# Tuning a nanobody against an RlpA-like barrel protein

The target was an RlpA-like double-psi beta-barrel domain-containing protein from Candidatus Kaiserbacteria, possibly just one domain of it. Its site consisted of short strands, the turn between them and nearby loops.

Target sequence: MKKTYVVVMAAISYLALTTTTYARVETCMASWYGPGFNGRLMANGRPFNQDNPNLAAHKSLPFGTKLVITNLNNGKTHKTTVTDRGPYVKGRCVDVSRAGAIKLGFISRGHTRVRVQIVK

Starting nanobody (VHH): QVQLQQSGGGLVQAGGSLRLSCAASGRGFRLGASGWFRQAPGKEREFVGGISWDGGGTTYADSVRGRFTISRDDAKATVYLQMNSLKPEDTAVYYCATLIILRDGRGYYDEQIWGQGTQVTVSS

All structures and binding effects here were computed, and experiments might show something different. Numbering runs sequentially along each chain, with no antibody scheme, and residues are the nanobody's unless marked as the target's.

In the starting model, F37, L99 and Q112 gathered around target L41, while A33, S52 and W53 met the turn at target A43 and N44. F47 lay against target P47, T59 hydrogen-bonded to target R46, and D110 formed a salt bridge with target R40.

## 1. L99I and Q112I

With L99I and Q112I in CDR3, the nanobody was predicted to bind much more weakly than the start, which remained the working design. L99 had rested on target L41, and Q112 had hydrogen-bonded to that residue's backbone. Isoleucine branches closer to the main chain and has no polar group, so either substitution could have hurt, but the mutant could not be placed reliably.

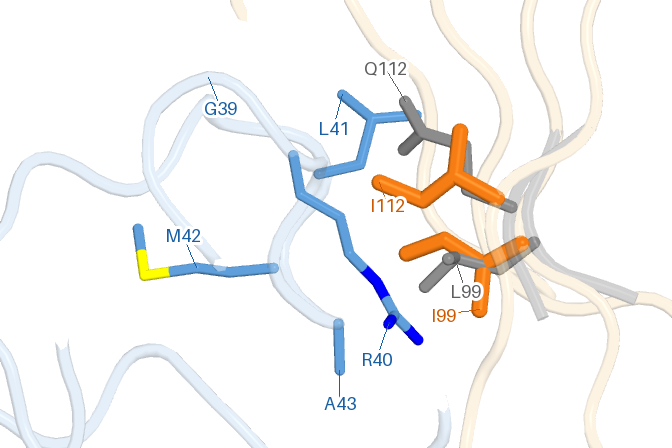
L99I and Q112I laid onto the earlier pose, with old side chains gray, new ones orange and target G39 to A43 blue. Only one of the repeated predictions is pictured each time, with dashes for its possible hydrogen bonds; the description keeps to bonds found in a majority of the models.

## 2. L99F and Y109P

The CDR3 pair L99F and Y109P also gave much weaker predicted binding. F99 reached beyond target L41 to M42 and A43, but the nanobody shifted, and S52 and W53 lost contacts with the turn. Position 109 had no stable contact before or after. The larger ring may have displaced the nanobody, or proline may have distorted the loop.

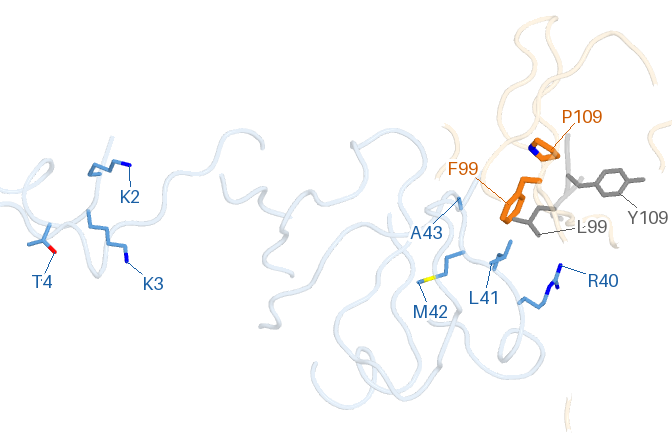
L99F and Y109P with target K2 to T4 and R40 to A43.

## 3. S52G and Q112E

Predicted binding hardly changed with S52G in CDR2 and Q112E in CDR3, and neither was kept. E112 retained glutamine's contacts with target R40 and L41, whereas G52 only grazed the turn. In the shifted pose, D54 gained a salt bridge to target R85 and W53 left target F63, so gains may have offset losses.

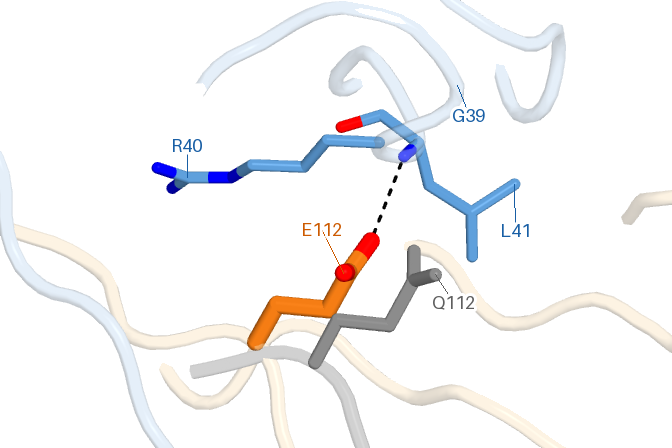
Q112E beside target G39, R40 and L41.

## 4. G32L and D110Y

The mutant carrying G32L in CDR1 and D110Y in CDR3 was predicted to bind more tightly and became the working design. Where glycine had made no lasting contact, L32 put a hydrophobic side chain against target A43. Y110 traded the salt bridge to target R40 for packing against target R85 and hydrogen bonds to the backbone of target R85 and G86.

The pose moved too. W53 lost its contacts with target A43 and F63, while S52 hydrogen-bonded to the former's backbone and D54 settled against the latter. A33 also reached target L41. Either substitution could have driven the gain.

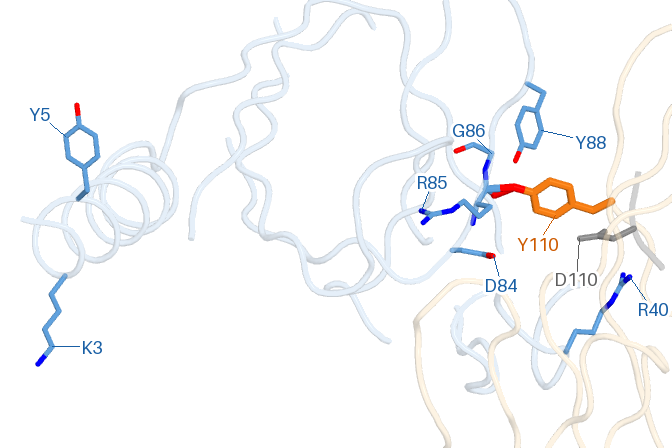
D110Y among target R40, D84, R85, G86 and Y88.

## 5. S34D and D54S

Adding S34D in CDR1 and D54S in CDR2 weakened predicted binding, so both were dropped. D54 had leaned on target F63 and paired with the positive charge of target R85, a salt bridge that neutral serine could not supply. That loss was a plausible cause, although A33 also left target L41, which position 34 only brushed either way.

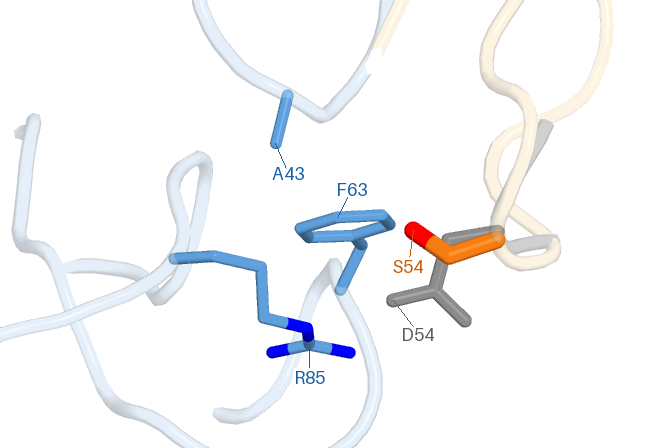
D54S near target A43, F63 and R85.

## 6. I51L and I101A

I51L in CDR2 with I101A in CDR3 was predicted to bind about as well as the working design, which stayed. Position 51 just skimmed target G45 with either side chain. Alanine removed the contact between I101 and target Y88, suggesting that it contributed little.

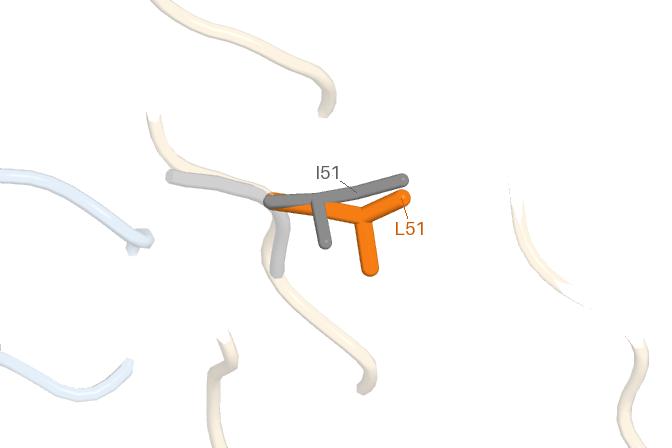
I51L, with no target residue close enough to draw.

## 7. S34M and S52A

The combination of S34M and S52A was predicted to bind more weakly and was set aside. A52 touched target N44 and F63 but lacked serine's hydrogen bond to the target A43 backbone. M34 still scarcely met target L41, and A33 lost that residue as the pose shifted. The missing bond or the displacement could have been responsible.

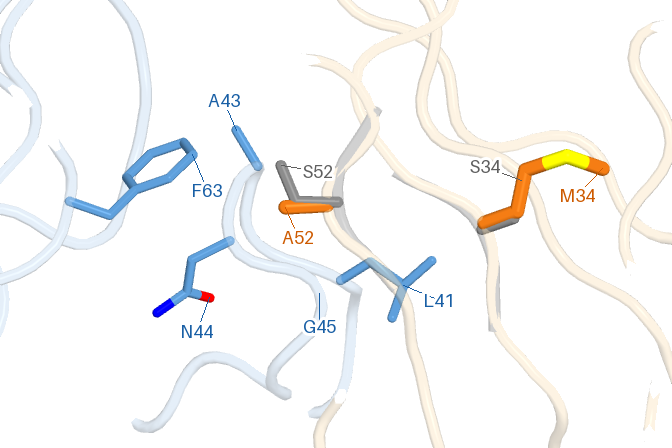
S34M and S52A near target L41, A43, N44 and F63, with the old binder laid onto the new pose.

## 8. S34Y and S52F

Predicted binding fell sharply with S34Y and S52F, and neither was retained. No dependable pose emerged from which to read new contacts. Since S52 had sat close against target A43 and N44, a phenyl ring may not have fitted, though tyrosine at 34 could also have interfered.

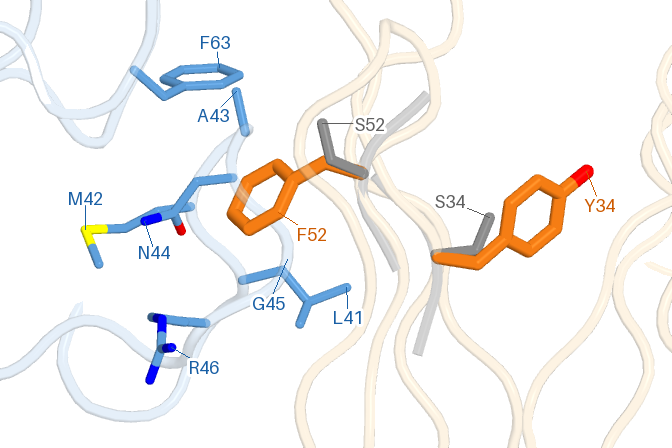
S34Y and S52F laid onto the earlier pose, beside target L41 to R46 and F63.

## 9. G35R and S52R

G35R in CDR1 plus S52R produced a mutant predicted to bind far more weakly, and it was discarded. Long, charged side chains replaced small residues near target L41 and the turn. Crowding or repulsion from the site's arginines seemed possible, but the modelled complex was too uncertain to tell.

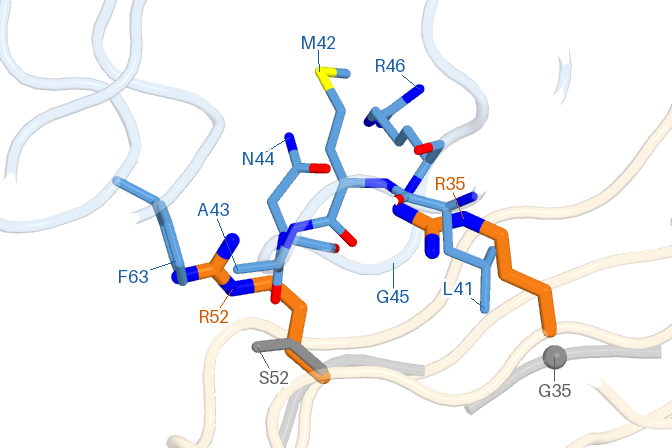
G35R and S52R superimposed on the earlier pose, with target L41 to R46 and F63.

## 10. L32Y and D54N

After L32Y and D54N, modelled binding was much weaker, leaving the working design unchanged. Y32 kept the contact with target A43 and added target R85. N54, similar to aspartate in shape but uncharged, lost the salt bridge to target R85 and most contact with target F63. This again suggested that the charge mattered, although tyrosine's bulk may have added to the cost.

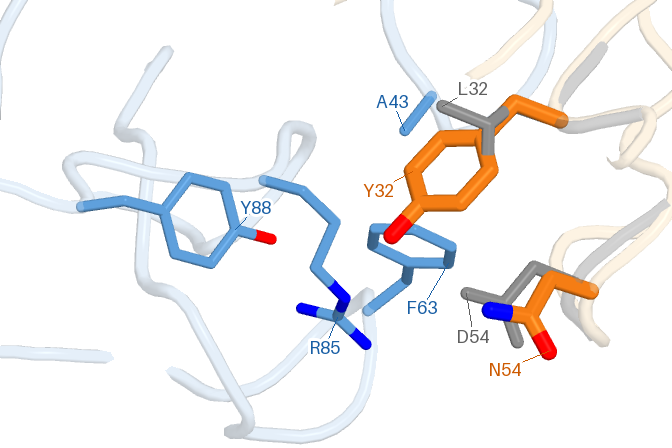
L32Y and D54N near target A43, F63 and R85, with the old binder laid onto the new pose.

## 11. D54E and Y110S

With D54E and Y110S, the nanobody was predicted to bind more tightly, and both joined L32 in the working design. E54 preserved the packing against target F63 and the salt bridge to target R85. S110 gave up tyrosine's contacts, while L32 gained one with target R85. The longer acid may have reached that arginine more comfortably, or removing the ring may have made room around it. Either way, tyrosine's hydrogen bonds appeared dispensable.

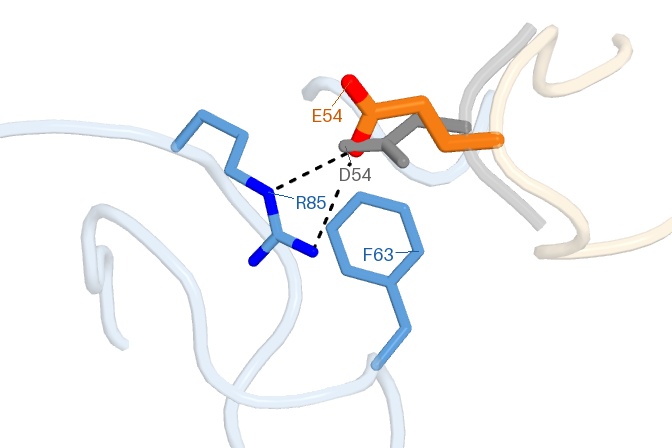
D54E with target F63 and R85.

## 12. I101V and Y108P

The CDR3 substitutions I101V and Y108P left predicted binding essentially level and were not adopted. Both original residues had pressed against target Y88, which their smaller replacements only grazed, and Q112 lost its packing against target L41. As in mutant 6, loosening the hold on target Y88 seemed to cost little.

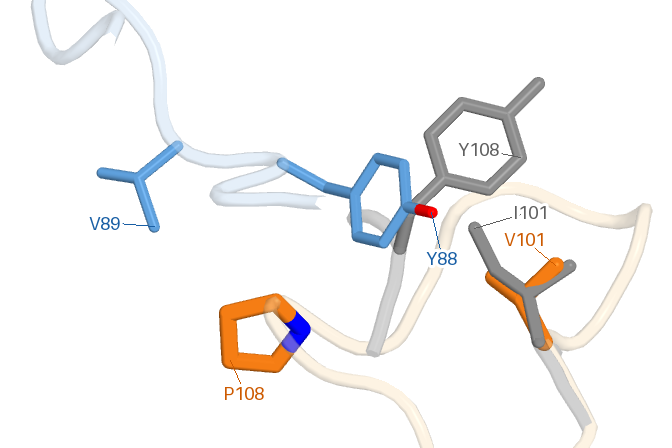
I101V and Y108P by target Y88 and V89, with the old binder laid onto the new pose.

## 13. S52A and Y108P

Pairing S52A with Y108P made no appreciable difference to predicted binding, so the working design stood. P108 stayed against target Y88, and A52 against target N44, though without the hydrogen bond to target A43. That bond therefore looked optional here, and the decline in mutant 7 may have reflected S34M or the different background.

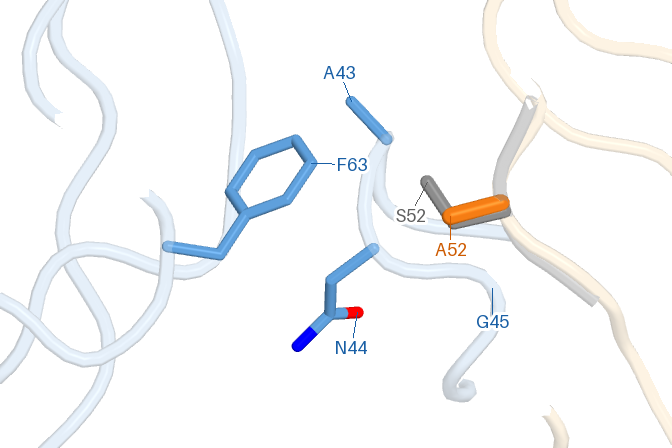
S52A beside target A43, N44, G45 and F63.

## 14. A33G and G56D

Weaker binding was predicted for A33G in CDR1 with G56D in CDR2, and neither was carried forward. A33 had nestled against target L41 and A43, and little of that contact survived removal of its methyl group. D56 lost glycine's faint contacts with target N44 and F63. Poorer packing at 33 was a reasonable explanation, but CDR2 may also have needed glycine's flexibility.

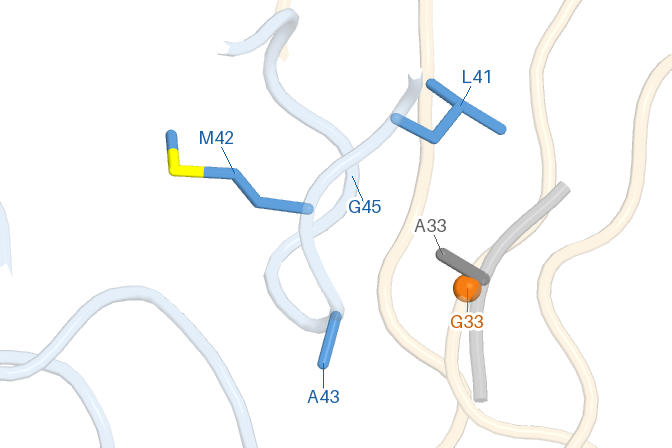
A33G facing target L41, M42, A43 and G45.

## 15. L99F and Y108R

The mutant with L99F and Y108R was predicted to bind more weakly and was not kept. F99 added target L41 to leucine's contacts with target M42 and A43, and R108 still lay against target Y88. F47 gained target L41, but L32 lost target R85. As in mutant 2, phenylalanine touched more of the strand without an overall benefit, hinting that shape mattered more than size.

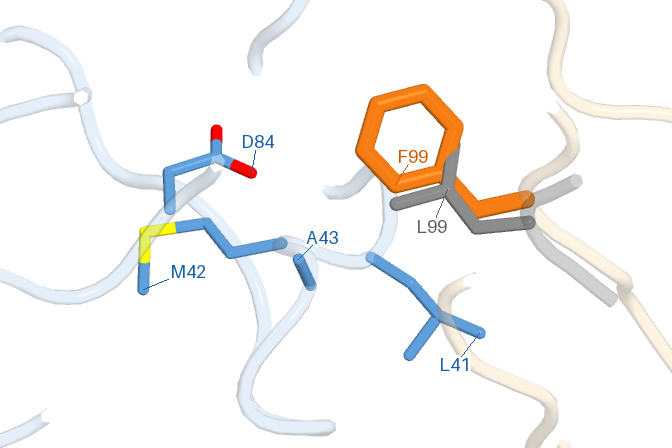
L99F with target L41, M42, A43 and D84.

## What the predictions favored

Mutant 11 was the best design, differing from the start by G32L, D54E and D110S. It was predicted to bind far more tightly than the starting nanobody, with a confidently modelled interface.

Final sequence: QVQLQQSGGGLVQAGGSLRLSCAASGRGFRLLASGWFRQAPGKEREFVGGISWEGGGTTYADSVRGRFTISRDDAKATVYLQMNSLKPEDTAVYYCATLIILRDGRGYYSEQIWGQGTQVTVSS

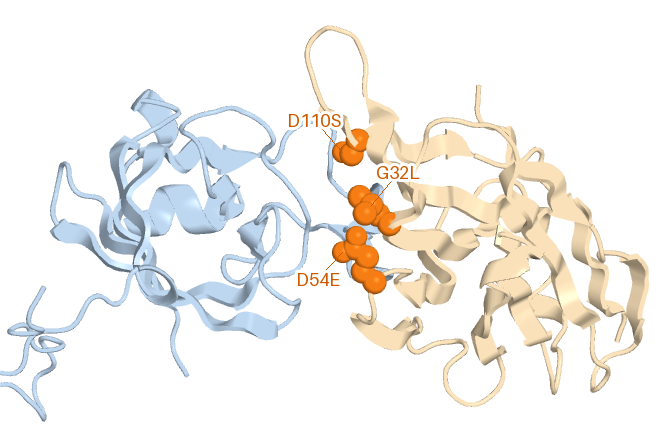
The final complex, with the target pale blue, the nanobody pale orange and the G32L, D54E and D110S side chains as orange spheres.

Because substitutions came in pairs, preferences at single positions remained inferences. The predictions favored modest aliphatic side chains over target L41 to A43: leucine at 32 and 99, and alanine at 33. They also favored an acid at 54 facing target R85, a small residue at 52 against the turn, and glutamine or glutamate at 112 near the target L41 backbone. F37, F47 and T59 contacted target L41, P47 and R46 respectively, but were never varied.

Contacts from 101, 108 and 110 seemed more negotiable. The models favored avoiding bulk at 34, 35 and 52, aromatic rings at 32 and 99, and any loss of the negative charge at 54.